Student: The target is the TipAS antibiotic-recognition domain-containing protein from Amycolatopsis, or possibly one domain of it. Its site is mostly helical, with arginines among aromatic side chains.

Target: MTEAWERARRRRQLTHAVLDGLVDQRNPVLTHAQCASIEAEFGDLDSFLGEVQAYWYRAFDARLDQLLAEDDPELGARVDALWQALSREQPAARRLLDAYADRPTLRAGQEHHRQRLLTATGADQEFFRKQRAMT

Starting minibinder, 79 residues: FFGVSYEELRKMSKSELIEVARKYVGKIPPEKQGEIRFEVIGNPDSTKEDLITALDIIYEVLSPEDQKKAAKEVKELAS

A model of the two together, with the target as the first chain:
């Protein structure tokens, strides 16, 4: 195994372990041990949160691509339903990203996500207002 | 993550993990296949943890249709 592969494996395993530990927590609070592990493997909390965010958007984007292939006129309502469904499937990730939503390091990903939705669904100020709540 | 928990993936045998990985690795973009095929699936020293990681990466880049099929298959094998 290469060094790069083993590092990727450890980072994914740590991410899974942290999120599994938060699954029953409405208000996600990272333990001291989790924070220490995050620092050791990711360098800092922001790098870890970036990884969780990237995973979330990759999962959402894959589902959005399928939805767009269907060319449905109720696209806005179906995009909202997709977000809600993913939030129920991955509640720890969503809650964690919500708890840290105002961190500057996550802002670029949030803006890219909004621009992707605009491109996919067309420019609509009402649609934009709804998408701000889905970040 | 793979539509199932990590603990469910750990219930699968190494052979079962290899079987699923081989079935789905050909369905991801060709440029992503080589490392998984060479370093993990075809490597006799791979651990179950390496194979679970490979499945996680494969799942992330599968089409939604293939994601559903793979998640169902994993869930049946893990039960």
């Amino acid at each position: 195994m290469t060094e790069a592969w083993e590092r990727a494996r450890r980072r994914r395993q740590l991410t899974h372990a942290v999120l599994d530990g938060l699954v029953d927590q409405r208000n996600p609070v990272l333990t001291h041990a989790q924070c220490a592990s995050i620092e050791a493997e990711f360098g800092d909390l922001d790098s870890f949160l970036g990884e969780v965010q990237a995973y979330w958007y990759r999962a959402f984007d894959a589902r959005l691509d399928q939805l767009l292939a269907e060319d449905d006129p109720e696209l806005g309502a179906r995009v909202d339903a997709l977000w809600q469904a993913l939030s129920r499937e991955q509640p720890a990730a969503r809650r964690l990203l919500d708890a840290y939503a105002d961190r500057p390091t996550l802002r670029a990903g949030q803006e890219h996500h909004r621009q992707r939705l605009l491109t996919a669904t067309g420019a609509d100020q009402e649609f934009f207002r709804k998408q701000r709540a889905m970040t | 993550f793979f539509g199932v928990s990590y603990e469910e993936l750990r219930k699968m045998s190494k052979s079962e993990l290899i079987e699923v990985a081989r079935k789905y690795v050909g369905k991801i973009p060709p440029e992503k296949q080589g490392e998984i095929r060479f370093e993990v699936i075809g490597n006799p020293d791979s651990t179950k943890e390496d194979l679970i990681t490979a499945l996680d990466i494969i799942y992330e880049v599968l089409s939604p249709e293939d994601q559903k099929k793979a998640a169902k298959e994993v869930k049946e094998l893990a039960s």

Tutor: Every structure and binding effect we discuss is a computed prediction, not a measurement. Each design is compared with the template, the best binder so far.

Student: Binder E39 grazes target M1 and T2, while E60 forms salt bridges with target R12 and R58. What does E39S/E60R do?

Tutor: Predicted binding is reduced, and no reliable pose emerges. An arginine facing two arginines probably meets repulsion, though the substitutions are not tested separately.

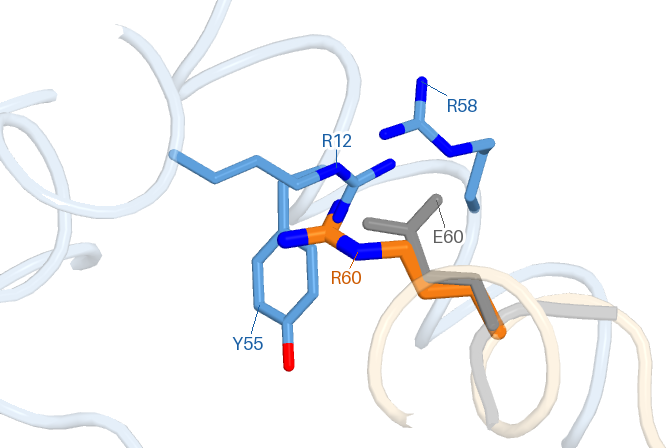
E60R, overlaid on the earlier pose near target R12, Y55 and R58, with the old side chain gray, the new one orange and target residues blue. These views use one predicted model apiece and draw its polar contacts as dashes; the description keeps to bonds found in a majority of the models.

Student: Binder E49 hydrogen-bonds to target Q13. What about E49Q/E60D, which also shortens the acid facing those arginines?

Tutor: This pair is expected to reduce affinity, and the binder's placement is uncertain. Lost charge at 49 or shorter reach at 60 might matter, but neither can be singled out.

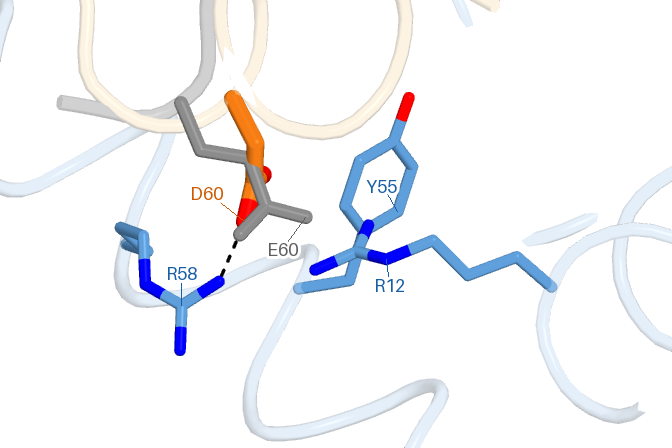
E60D beside target R12, Y55 and R58.

Student: Binder R37, in helix 3, has no stable contact with the target. What happens with R37V?

Tutor: Predicted binding is greatly improved, and this becomes the template. V37 makes no lasting contact either. Binder I36 now lies against target W5, binder A54 leaves it, and binder D50 sits near the like-charged target E6. Those shifts don't readily explain the gain; perhaps removing a positive charge suits an arginine-rich site.

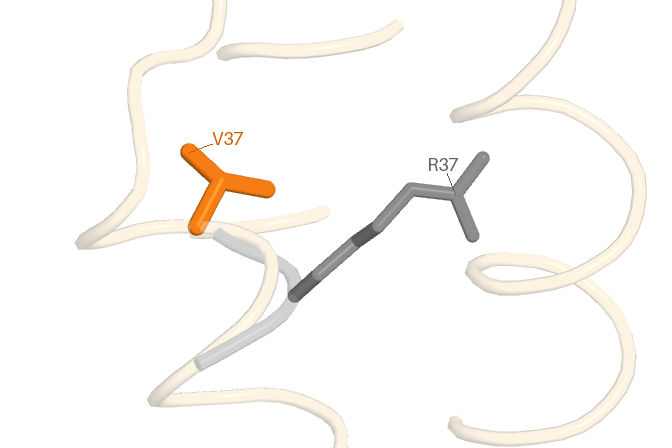
R37V, with the old binder overlaid on the new pose and no target residue near enough to draw.

Student: Its neighbor F38 also lacks a steady partner on the target. And F38Y?

Tutor: It is expected to enhance affinity and is carried forward. The tyrosine adds a hydroxyl but no stable target contact, so the reason is unclear.

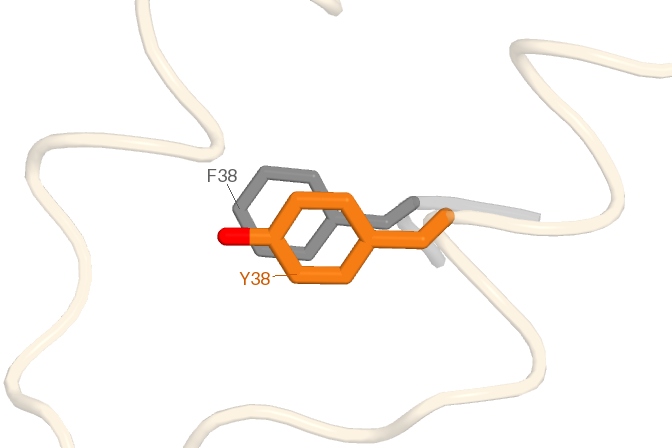
F38Y, with no target residue in drawing range.

Student: In helix 4, binder E49 still bonds to target Q13. What if it is shortened by E49D?

Tutor: Predicted binding is essentially unchanged, so the template stays. D49 only brushes target R9 and Q13, while binder F1 gains contact with target Y55. The hydrogen bond seems dispensable.

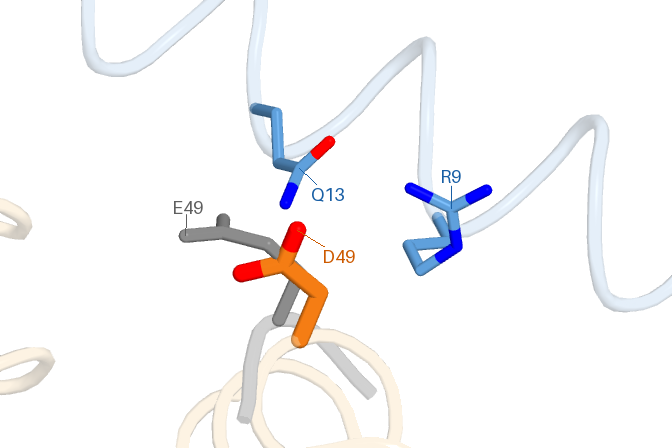
E49D near target R9 and Q13.

Student: And E49A, which removes the group bonding to Q13 altogether?

Tutor: Again, expected affinity holds level, and E49 is kept. Alanine scarcely reaches target R9 and Q13. Binder F1 gains contacts with target L19 and Y55 and a backbone hydrogen bond to Q90. Either the acid contributes little or these contacts compensate.

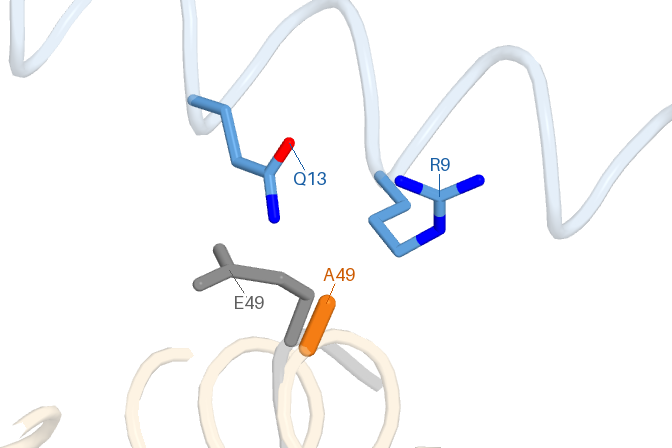
E49A near target R9 and Q13.

Student: Binder Y6, in helix 1, rests against target Q13 and H16. How does Y6D fare?

Tutor: It is expected to reduce affinity sharply. D6 touches and hydrogen-bonds to H16, but the Q13 contact goes, as does the salt bridge from binder D56 to target R12. The ring probably provides packing that supports the neighboring interface, which a small acid cannot.

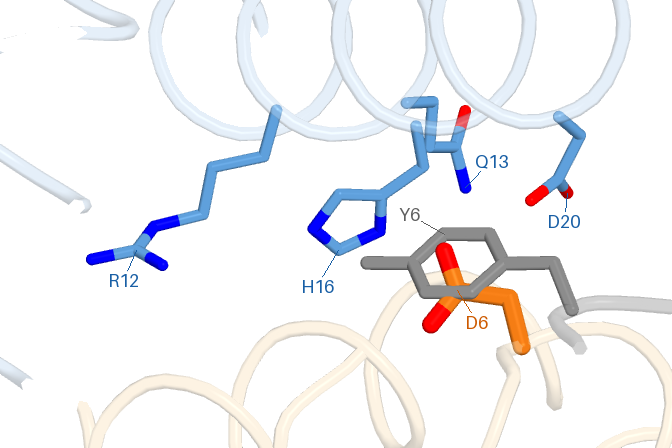
Y6D among target R12, Q13, H16 and D20.

Student: Binder I36 touches target W5, and E60 pairs with target R12 and R58 while leaning on Y55. What about I36A/E60D?

Tutor: Predicted binding is improved, and both substitutions enter the template. A36 still meets W5, and D60 keeps R12 and Y55 without the R58 bridge. Binder F2 gains target L19 and A93, and binder P64 gains target A62. Smaller side chains may let the binder settle differently. E60D also appears in an earlier, unfavorable pair, so its companion or the template evidently matters.

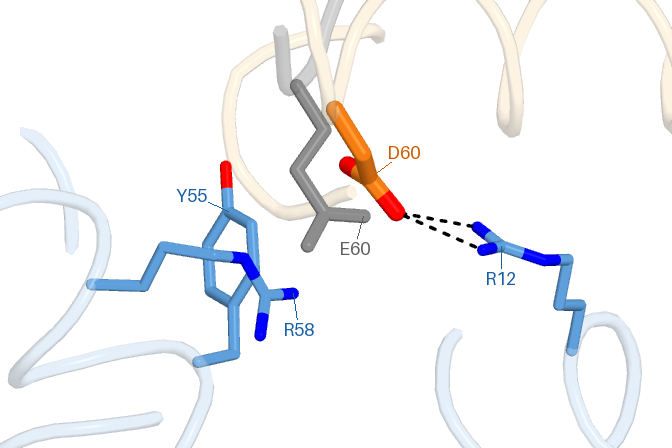
E60D with target R12, Y55 and R58.

Student: Neither binder K32, in a loop, nor L77, in helix 5, steadily contacts the target. What does K32A/L77A give?

Tutor: No appreciable change in predicted binding, and neither is retained. The alanines also stay out of the interface, which probably explains the tolerance.

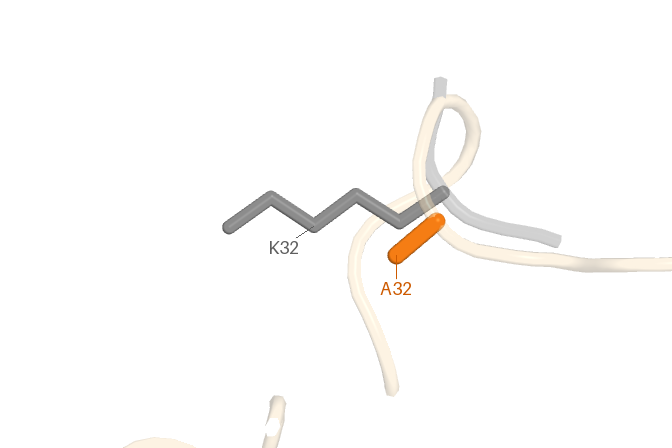
K32A, with no target residue close enough to show.

Student: Binder loop residue V4 grazes target H16, and I57, in helix 4, lies against target W5 and R12. And V4L/I57D?

Tutor: Predicted binding is greatly reduced, with no dependable pose. Replacing a hydrophobic side chain beside tryptophan with a charge plausibly sacrifices packing and carries a desolvation cost, though V4L may contribute.

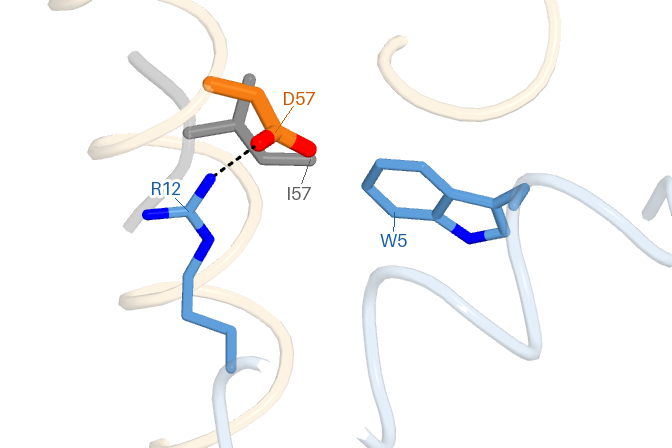
I57D beside target W5 and R12.

Student: Binder I18, in helix 2, and P30, in a loop, have no lasting target contacts. What follows from I18L/P30K?

Tutor: Expected affinity is about the same, so the template stands. Neither new residue engages the target. Binder F2 loses target L19, Y55 and A93 while F1 picks up L19, suggesting that the binder's N-terminus can rearrange at little cost.

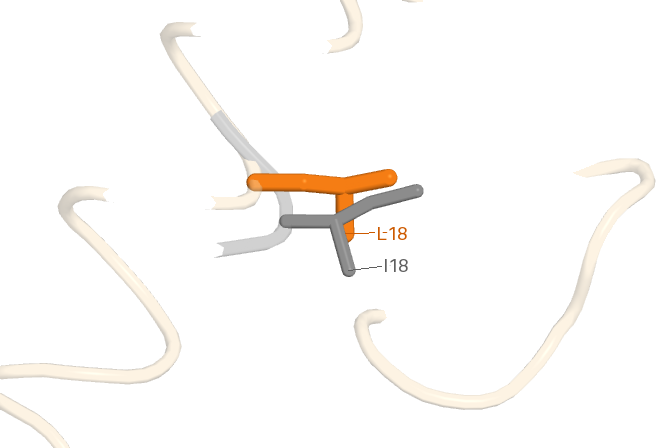
I18L, with no target residue nearby to draw.

Student: Binder F2 nestles among target L19, V52, Y55, Q90 and A93, with a backbone hydrogen bond to Q90. Binder Y6 touches Q13 and H16. What about F2Y/Y6F?

Tutor: Predicted binding is effectively unchanged, and the pair is not adopted. Y2 keeps only its packing with Q90, and binder F1 loses a backbone bond to target H16. F6 retains both partners and adds a backbone bond to target D20. The ring at 6 seems more important than its hydroxyl, although opposing effects could cancel.

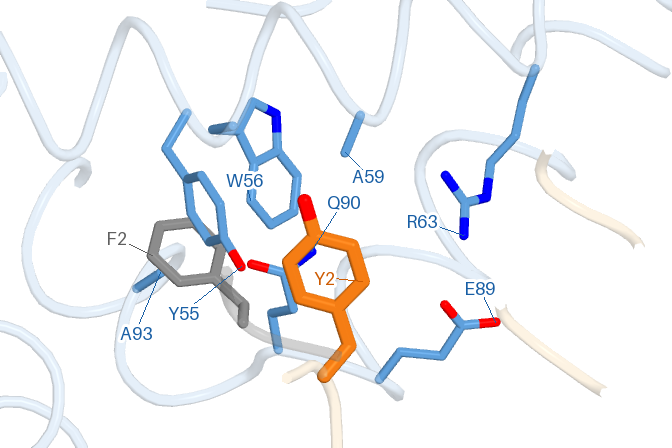
F2Y among target Y55, W56, A59, R63, E89, Q90 and A93.

Student: Binder D56 and D60 both form salt bridges with target R12. D56 also hydrogen-bonds to target H16, and D60 touches Y55. How does D56W/D60S do?

Tutor: A large drop in affinity is expected, and the complex cannot be modelled with confidence. Removing both acids around R12 is a likely cause, and tryptophan's bulk may add to it.

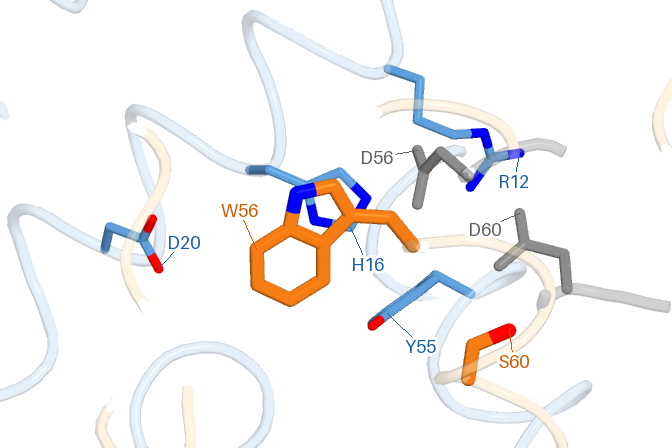
D56W/D60S near target R12, H16, D20 and Y55.

Student: What about I18L alone, at that binder position without a steady target contact?

Tutor: It leaves predicted binding about where it is, and I18 stays. Leucine makes no stable contact either. Binder F2 trades target L19 for A59, and F1 loses its backbone bond to target H16, apparently minor adjustments.

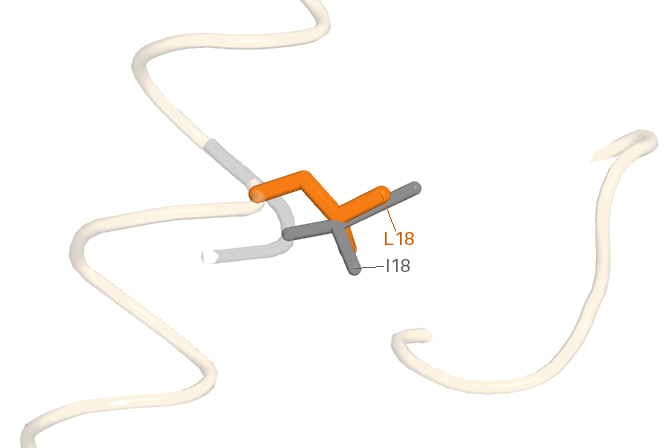
I18L, without any target residue in drawing range.

Student: Binder E49 bonds to target Q13, and E65, in helix 5, just reaches target Q66. What does E49L/E65Y do?

Tutor: Expected affinity hardly moves, so the template is kept. L49 rests against target R9 and Q13, Y65 only skims Q66, and target L19 passes from binder F2 to F1. Position 49 again appears permissive.

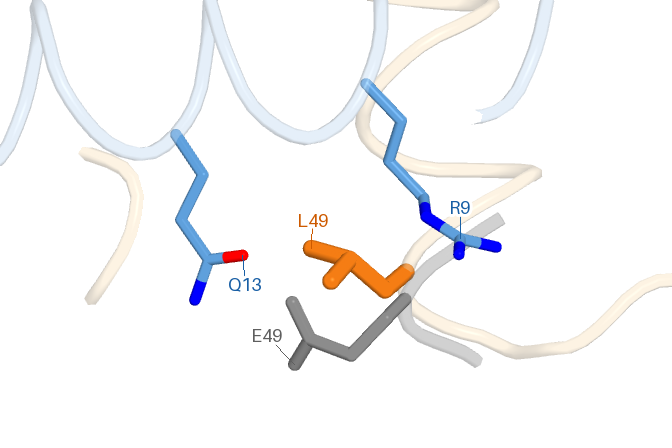
E49L beside target R9 and Q13.

Student: Binder T53, in helix 4, sits against target W5 and R9. And T53F?

Tutor: Predicted binding is strongly reduced. F53 touches target W5, A8, R9 and R12, binder Y6 gains a hydrogen bond to target Q13, and binder E49 meets R9. However, binder F1 loses its backbone bond to target H16, and F2 loses target L19 and Y55. The bulky ring may shift the binder, adding local contacts at the expense of overall fit.

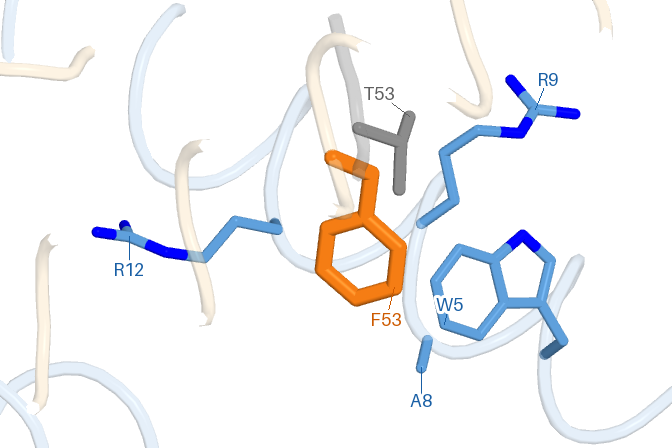
T53F among target W5, A8, R9 and R12.

Student: Which design is best overall?

Tutor: The one carrying I36A/R37V/F38Y/E60D. Its predicted binding is greatly improved over the start, and its interface is modelled with confidence.

Final sequence: FFGVSYEELRKMSKSELIEVARKYVGKIPPEKQGEAVYEVIGNPDSTKEDLITALDIIYDVLSPEDQKKAAKEVKELAS

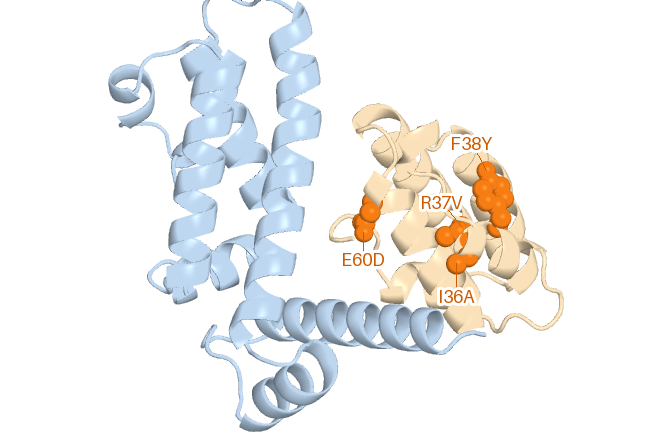
The whole final complex, with the target pale blue, the binder pale orange and side chains that differ from the start as orange spheres.

Student: So what does this target want from a binder?

Tutor: The predictions favor an acidic face on binder helix 4: D50 pairs with target R9, D56 and D60 with R12, and D56 also bonds to H16. Around target W5 they favor compact or aliphatic side chains, namely binder A36, V40, T53 and I57. Aromatics suit the binder's N-terminal region, with a ring at 6 against target Q13 and H16, and F1 and F2 around target Y55. Binder P64 and Q67 extend the interface to target R63.

Valine at binder position 37 and tyrosine at 38 are favored despite lacking steady contacts, while 49 accepts several side chains. The predictions argue against aspartate at 6 and a bulky ring at 53. With less certainty, because the evidence comes from paired substitutions, they also disfavor an acid at 57, a positive charge at 60, and losing both acids that face target R12.